The target is a DUF6873 domain-containing protein from Clostridia, possibly a single domain of it.

Target sequence: MKHCLVDSRISEVELKELYKLGIEAVLCPKCQNLYDAISSHPDIQVFQLNKNHLIVQNQLDDHLLKKLKSLGKKISFSTNSLSNKYPHDIILNCFILGELFIHNIKYSDSKIVELLPENTRKIHVNQGYSKCSTAIVNDKAVITSDPSIAKALSIEKVDVLYLPPGDIILEGMNYGFIGGSCGLLDSKNIAFFGNLDKYIYGREVKAFLKKHKLSWHSLSNGKLIDRGSILML

Starting nanobody, numbered sequentially along the chain: QVQLQESGGGLVQAGGSLRLSCAGSGRTFSELNMAWFRQAPGKEREFVSSISGGDGSTVYRDSVKGRFTIARDNAANAVYLQMNSLKPEDTAVYYCAAPVGWRRRFYWGQGTQVTVSS

Backbone model:
């Protein structure tokens, strides 16, 4: 049984769909220092340096920390603490794409920068919610709602589907981010918190996923919800 | 607390040009991604163009690429949409928008009508 890290507010329907895919959910609990809408989002509290090494916010819940270690993960702690004021909530909201590291470099936590392999190319983008804004399809293909990310990755010869923000639920807010509404399960499968048939750009997403030979899985039948992504452990 | 107001709409013959302006308020205008959307009668609001805060990177809907240009003037707290080679299918109410990620809010102007006659 594979494991993933997901927002603790995940529904029973979504949990059942993950289980059918052979995936047991590990729940990311609320962080008291974050505002309610994102307080349990794994893409805010955890950065996956590689398959076996996580950099986590320095006040990570003790139960989650023990669980991650029991799954064989090496843990490093962020230098700075999360808080509910931008940019202190996005210090871990970076992503790796092949040998590229993408973030607003001014705000990346210093522990991440310290631990990146020396040959990693750091790509500066204006968007601090870099992982939130970006659905990773493979090392050469992404969907993003941010023009700075779209331009930077296009220069790097990444296949980029730009979709404007909107039509994604984040409870208590006007909208959520596309990257937080989904996550790669493996090289051929991506899961969504919701159904692409209920998303205004669902046809464009399906076409892009087919182009890159990915299957998609709806974890529920509703509109897309930003739950801070799915992090496969 | 971002307020946006569009201007520059009107009636124009096909093949003509218009320049839309969006006046913004707020101290963080230069940091905001800004966008234009449009809505024709009976249709859903659709994306036209976006320009990033900071580096000024632009994105265009395919049907307007090469005809429309988005630009910003941060000293004036303004965003512009230069629309050339206008077609009747460009007829719509055009909205300026700011999707402010750190607040998870979409701020909208009231819209300006563009009508392209054949």
């Amino acid at each position: 049984m594979k494991h993933c890290l997901v927002d603790s507010r995940i529904s029973e329907v979504e949990l059942k769909e993950l289980y059918k895919l052979g995936i047991e959910a590990v729940l990311c609990p609320k962080c008291q220092n974050l505002y309610d809408a994102i307080s349990s989002h794994p893409d805010i509290q955890v950065f996956q340096l590689n398959k076996n090494h996580l950099i986590v916010q320095n006040q990570l819940d003790d139960h989650l920390l023990k669980k991650l270690k029991s799954l064989g993960k090496k843990i490093s702690f962020s230098t700075n603490s999360l808080s509910n004021k931008y940019p202190h909530d996005i210090i871990l909201n970076c992503f790796i794409l092949g040998e590229l590291f993408i973030h607003n470099i001014k705000y990346s936590d210093s522990k991440i920068v310290e631990l990146l392999p020396e040959n990693t190319r750091k790509i500066h983008v204006n968007q601090g919610y870099s992982k939130c804004s970006t659905a990773i399809v493979n090392d050469k293909a992404v969907i993003t709602s941010d023009p700075s990310i779209a331009k930077a990755l296009s220069i790097e010869k990444v296949d980029v589907l730009y979709l404007p923000p909107g039509d994604i639920i984040l409870e208590g807010m006007n909208y959520g981010f596309i990257g937080g509404s989904c996550g790669l399960l493996d090289s051929k499968n991506i899961a969504f918190f919701g159904n692409l048939d209920k998303y205004i750009y669902g046809r464009e997403v399906k076409a892009f996923l087919k182009k890159h030979k990915l299957s998609w899985h709806s974890l529920s039948n509703g509109k897309l919800i930003d739950r801070g992504s799915i992090l496969m452990l | 607390q971002v307020q946006l107001q569009e201007s520059g709409g009107g009636l124009v013959q096909a093949g003509g040009s218009l320049r839309l302006s969006c006046a913004g308020s707020g101290r963080t205008f230069s940091e905001l991604n800004m966008a234009w959307f449009r809505q024709a009668p009976g249709k859903e609001r659709e994306f036209v163009s976006s320009i990033s805060g900071g580096d000024g990177s632009t994105v265009y809907r395919d049907s307007v690429k090469g005809r429309f240009t988005i630009a910003r003037d941060n000293a004036a707290n303004a965003v512009y949409l230069q629309m050339n080679s206008l077609k009747p299918e460009d007829t719509a109410v055009y909205y300026c928008a700011a999707p402010v990620g750190w607040r998870r809010r979409f701020y909208w102007g009231q819209g300006t009508q563009v009508t392209v006659s054949s």

All structures and binding changes described here are computational predictions rather than experimental observations.

## Candidate 1: G53Y

The edit G53Y, in CDR2, had a strongly negative predicted effect. Gly53 had hydrogen-bonded through its backbone to target Asn126, and tyrosine kept that bond while adding contacts with the same residue. However, binder Asn33, Ser52 and Asp55 lost their respective contacts with target Asp146, Pro147 and Ser148. The ring probably gained its local grip by displacing its neighbours.

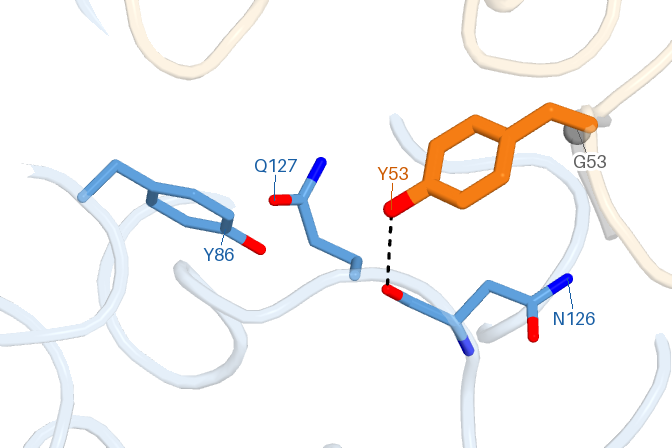
G53Y near target Tyr86, Asn126 and Gln127, with the old side chain gray, the new one orange and target residues blue. In every panel, a dashed line is a polar contact in that particular model; a bond that most other predictions lack is treated as absent in the text.

## Candidate 2: S52V

S52V ranked far worse than the incumbent, still the starting design. Ser52 in CDR2 had rested against target Pro147 and Ser148, but valine reached only Pro147, and the pose shifted. Binder Asn33 lost its bond to target Asp146, framework Phe37 and Phe47 left target Pro164 and Tyr162, and binder Asp62 approached the like-charged target Glu204. A branched side chain may be too wide here.

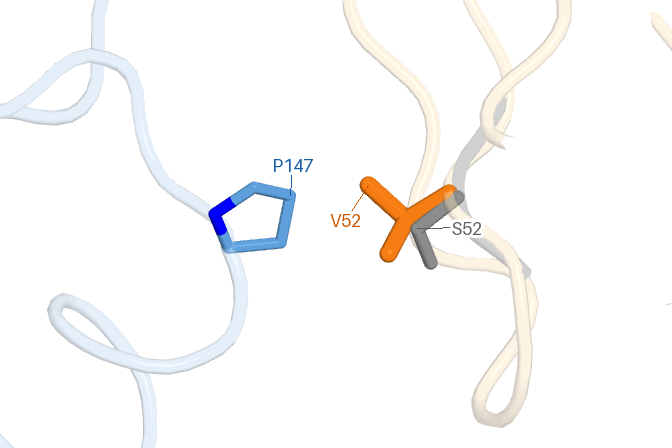
S52V beside target Pro147, with the old binder superimposed on the new pose.

## Candidate 3: S52D

With S52D, the predicted effect was again strongly negative. Aspartate formed a hydrogen bond to target Asn126, but binder Gly53 lost its own bond to that residue. The new carboxylate also left target Pro147 and sat close to target Asp146, suggesting charge repulsion.

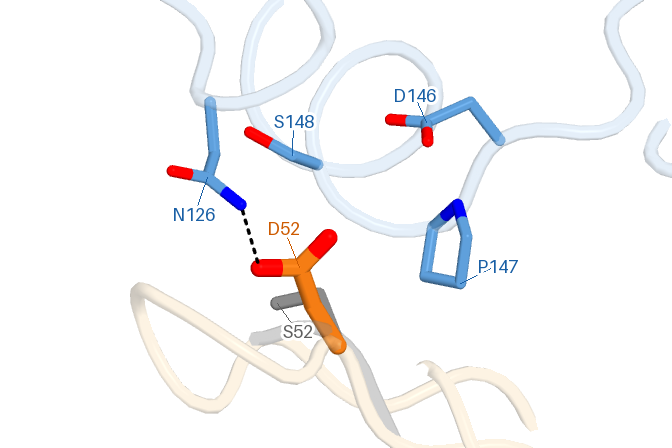
S52D among target Asn126, Asp146, Pro147 and Ser148.

## Candidate 4: S52A

S52A ranked better and became the incumbent. Alanine preserved serine's contacts with target Pro147 and Ser148, while binder Asn33 gained contact with Pro147. The serine hydroxyl had made no hydrogen bond to the target, so removing it plausibly allowed a snugger fit against the proline ring.

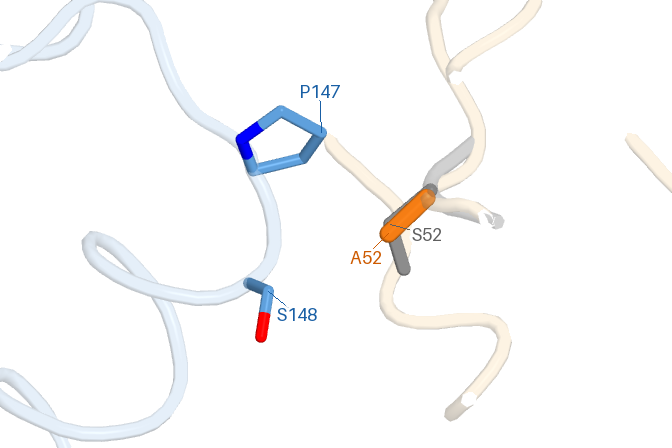
S52A next to target Pro147 and Ser148.

## Candidate 5: A52Y

A52Y ranked far below the new incumbent. Where alanine had nestled against target Pro147 and Ser148, tyrosine left the complex without a reliable predicted arrangement. Together with the valine result, this suggested very little spare room.

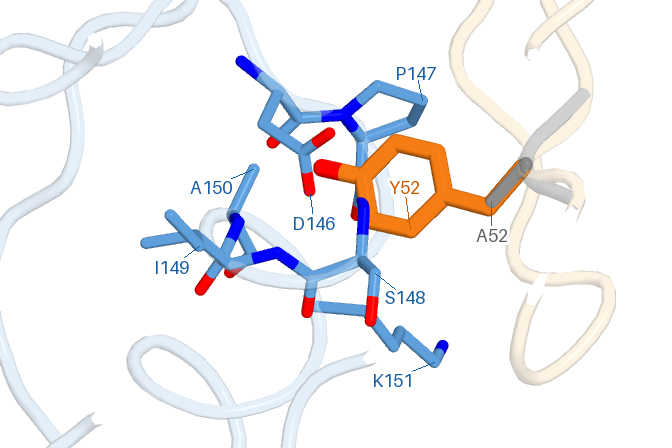
A52Y overlaid on the earlier pose, with target residues Asp146 through Lys151.

## Candidate 6: R104T

The CDR3 edit R104T had a large negative predicted effect. Arg104 had lain against target Tyr129, Leu170, Met173 and Phe177, with a backbone-to-backbone hydrogen bond to target Asn174. The threonine variant could not be placed with confidence. Arginine's long hydrocarbon stem can serve as a hydrophobic contact, and threonine probably lacked the reach.

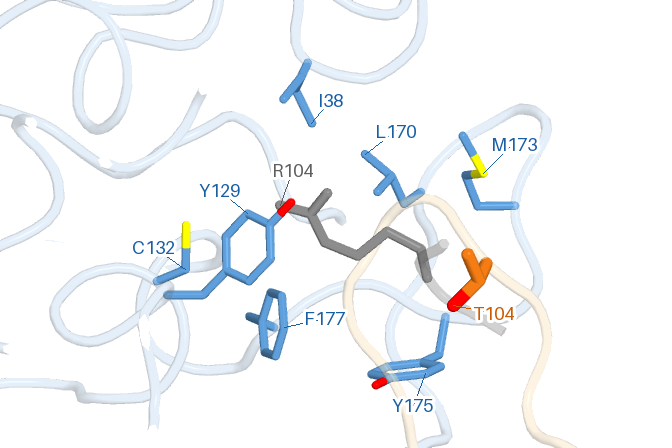
R104T overlaid on the earlier pose, near target Tyr129, Leu170, Met173 and Phe177.

## Candidate 7: V59F

V59F, in CDR2, ranked much worse. Valine had touched both target Pro147, in a helix, and Tyr162, in a strand. Phenylalanine yielded no dependable pose, perhaps because its ring exceeded the space available between them.

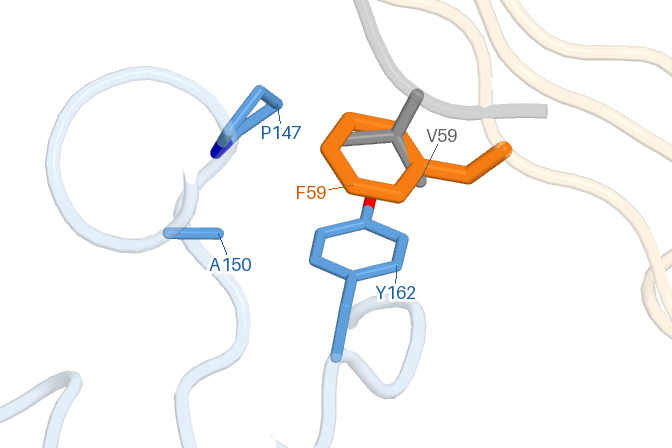
V59F with target Pro147, Ala150 and Tyr162.

## Candidate 8: G54L

For G54L, the predicted effect was sharply negative. Gly54 had only grazed target Asn126, and with leucine the binding geometry became uncertain. So light a contact does not explain the loss, although CDR2 may need glycine's small size or backbone freedom here.

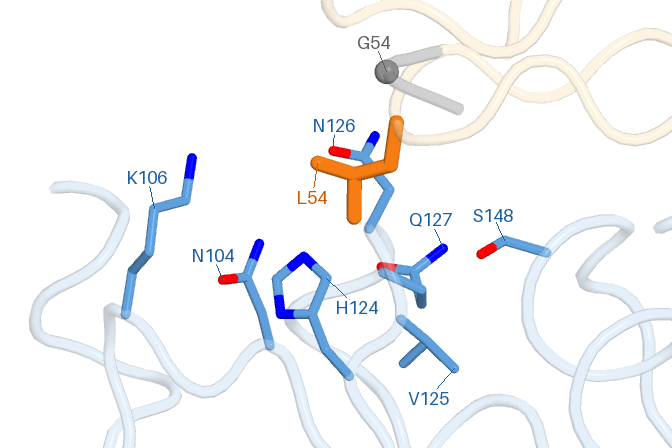
G54L overlaid on the earlier pose, near target His124, Asn126, Gln127 and Ser148.

## Candidate 9: R104Y

R104Y ranked far worse than the incumbent. Tyrosine retained arginine's hydrophobic partners and its backbone bond to target Asn174, and also reached target Ile38. Neighbouring binder Arg105 lost contact with Asn174, which hardly accounts for so large a drop. Arginine's flexibility or charge may matter in ways these contacts did not reveal.

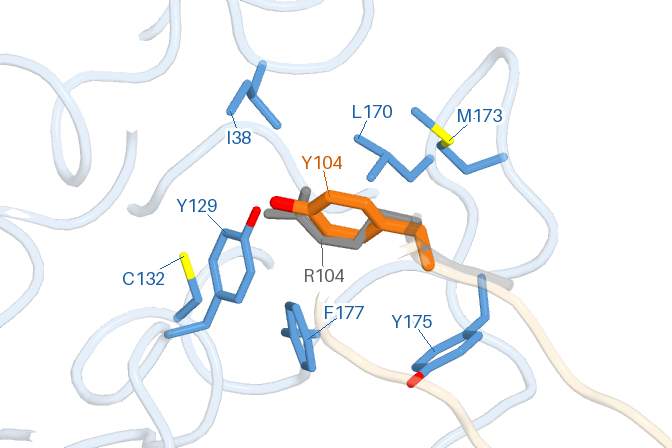
R104Y among target Ile38, Tyr129, Leu170, Met173 and Phe177.

## Candidate 10: S57W

The predicted effect of S57W, in CDR2, was strongly negative. Serine had touched target Lys151; tryptophan added Pro147 and Ala150, and binder Asp55 gained a salt bridge to Lys151. In exchange, binder Ala52 and Asp55 lost target Ser148, and Gly53 lost its bond to target Asn126. The bulky ring apparently pushed CDR2 out of a more favorable position.

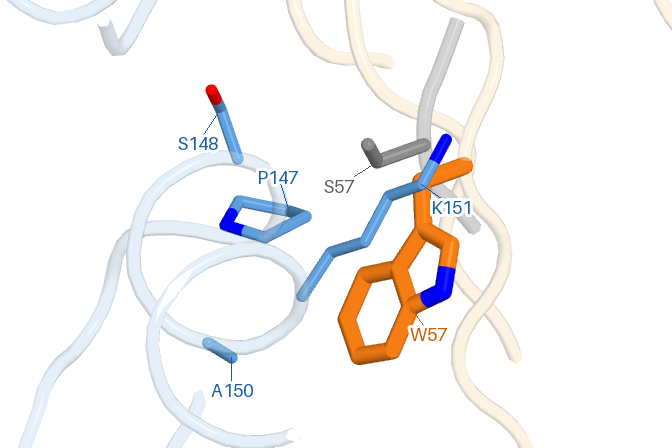
S57W against target Pro147, Ser148, Ala150 and Lys151.

## Candidate 11: G101S

G101S, in CDR3, had a positive predicted effect and joined S52A in the incumbent. Glycine had merely brushed target Tyr129, Tyr175 and Phe177. Serine hydrogen-bonded to target Gln127 and settled against Tyr129 and Phe177, while binder Arg104 gained a backbone bond to target Tyr175. A small polar side chain seemed to fill unused space without crowding the loop.

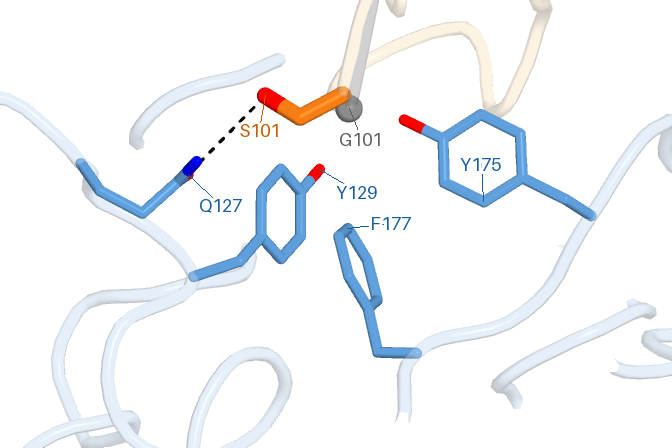
G101S with target Gln127, Tyr129, Tyr175 and Phe177.

## Candidate 12: R105Q

R105Q ranked about level with the incumbent and was not retained. Glutamine touched target Asn174 as arginine had, although binder Arg104 lost its backbone bond to target Tyr175. The positive charge at this CDR3 position appeared dispensable.

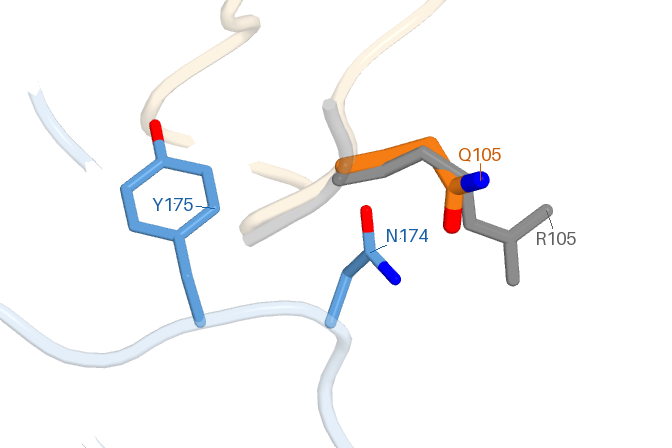
R105Q beside target Asn174 and Tyr175.

## Candidate 13: W102V

W102V ranked better and was carried forward with S52A and G101S. Valine kept tryptophan's contact with target Tyr86, while the surrounding CDR3 contacts changed. Binder Pro99 and Val100 gained backbone hydrogen bonds to target Tyr175, and Arg104 traded its backbone bond with that residue for packing. Binder Ser101 lost target Phe177, and Arg105 lost target Asn174. The smaller side chain may have let the loop sit better around Tyr175.

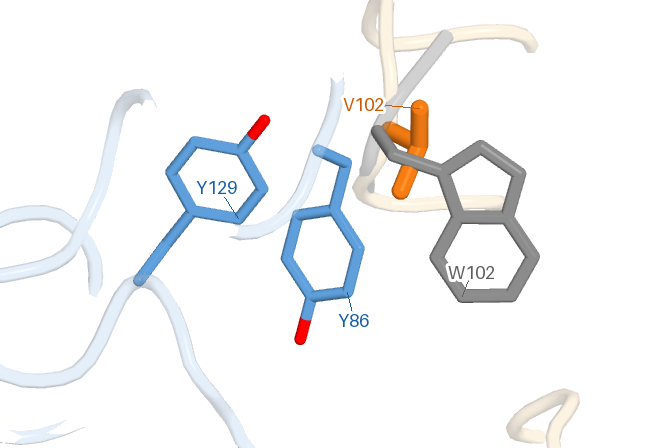
W102V near target Tyr86 and Tyr129.

## Candidate 14: S57Y

S57Y had a negative predicted effect. Tyrosine added target Pro147 to serine's contact with Lys151, and binder Asp55 again formed a salt bridge to that lysine. As with tryptophan, binder Ala52 and Asp55 lost target Ser148, and Gly53 lost target Asn126. The recurrence suggested that those contacts were worth more than the ones an aromatic ring brought.

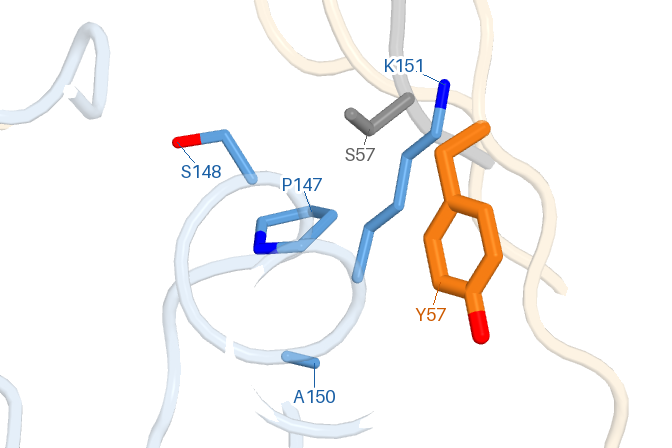
S57Y alongside target Pro147, Ser148, Ala150 and Lys151.

## Candidate 15: F106L

The predicted effect of F106L, in CDR3, was neutral, so the incumbent stayed. Leucine kept phenylalanine's backbone bond to target Asn174 and its contact with Tyr175, but no longer reached Pro165. Binder Pro99 also lost its bond to Tyr175. A nonaromatic hydrophobic residue appeared sufficient despite these losses.

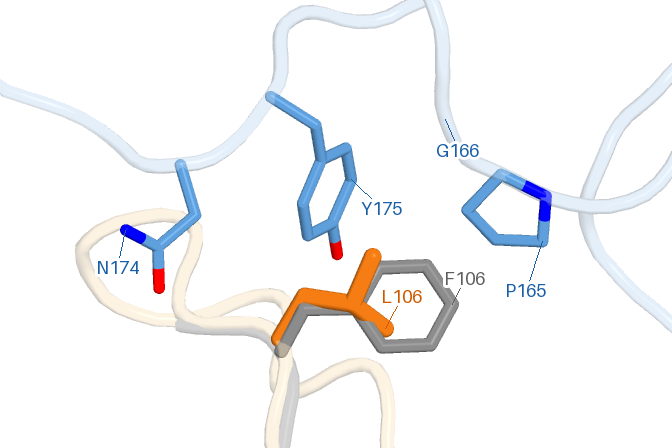
F106L with target Pro165, Gly166, Asn174 and Tyr175.

## Candidate 16: R104H

R104H ranked far worse. In the incumbent, Arg104 hydrogen-bonded to target Tyr35 and Asn174 and lay along Tyr129, Leu170, Met173, Tyr175 and Phe177. Histidine gave no trustworthy pose. Like threonine and tyrosine, it lacks arginine's combination of a long flexible stem and a reliably positive tip, a possible explanation for all three results.

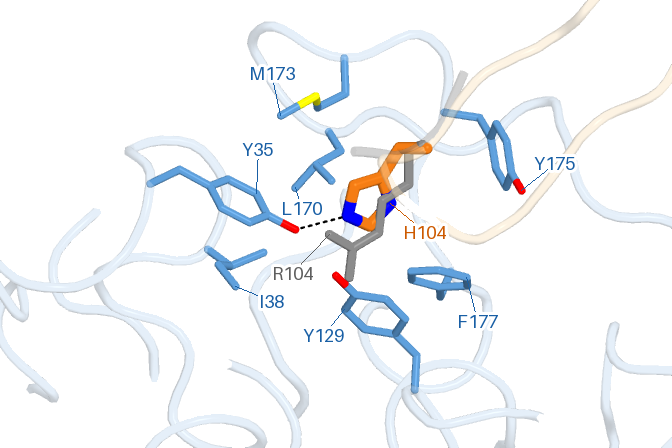
R104H among target Tyr35, Tyr129, Leu170, Met173, Tyr175 and Phe177.

## What the predictions favor

The best design combined S52A, G101S and W102V. It ranked far better than the starting nanobody, and its interface was predicted with confidence.

Final sequence: QVQLQESGGGLVQAGGSLRLSCAGSGRTFSELNMAWFRQAPGKEREFVSSIAGGDGSTVYRDSVKGRFTIARDNAANAVYLQMNSLKPEDTAVYYCAAPVSVRRRFYWGQGTQVTVSS

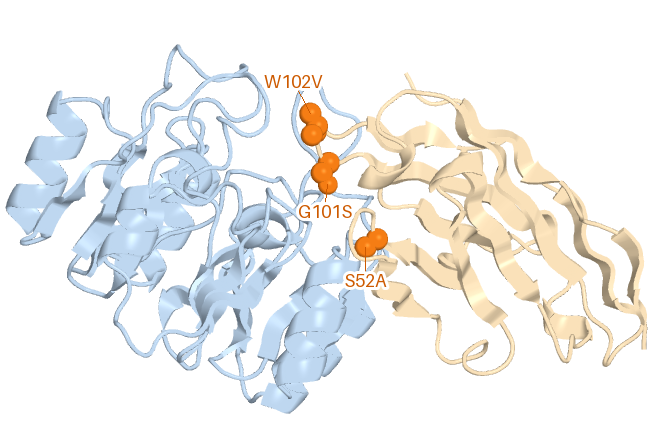
The final complex, with the target pale blue, the binder pale orange and the changed side chains as orange spheres.

Against target Asn126 and Asp146 through Lys151, the predictions favor a compact CDR2: alanine at 52, glycines at 53 and 54, serine at 57 and valine at 59. These accompanied hydrogen bonds from binder Asn33, Gly53 and Asp55 to target Asp146, Asn126 and Ser148, respectively. Nearby, framework Phe37 and Phe47 covered target Pro164, and binder Ser50 bonded to target Tyr162, though these positions were never varied.

In CDR3, the predictions favor arginine at 104 across the target's hydrophobic patch, a small polar residue at 101 for target Gln127, and valine over tryptophan at 102 against target Tyr86. The loop's backbone bonded to target Asn174 and Tyr175, while the untested Arg103 met target Tyr35, Asn84 and Met173. Position 105 tolerated glutamine, and 106 tolerated leucine.

The predictions argue against added bulk in CDR2, a negative charge beside target Asp146, and replacing binder Arg104, even when the new side chain gains contacts of its own.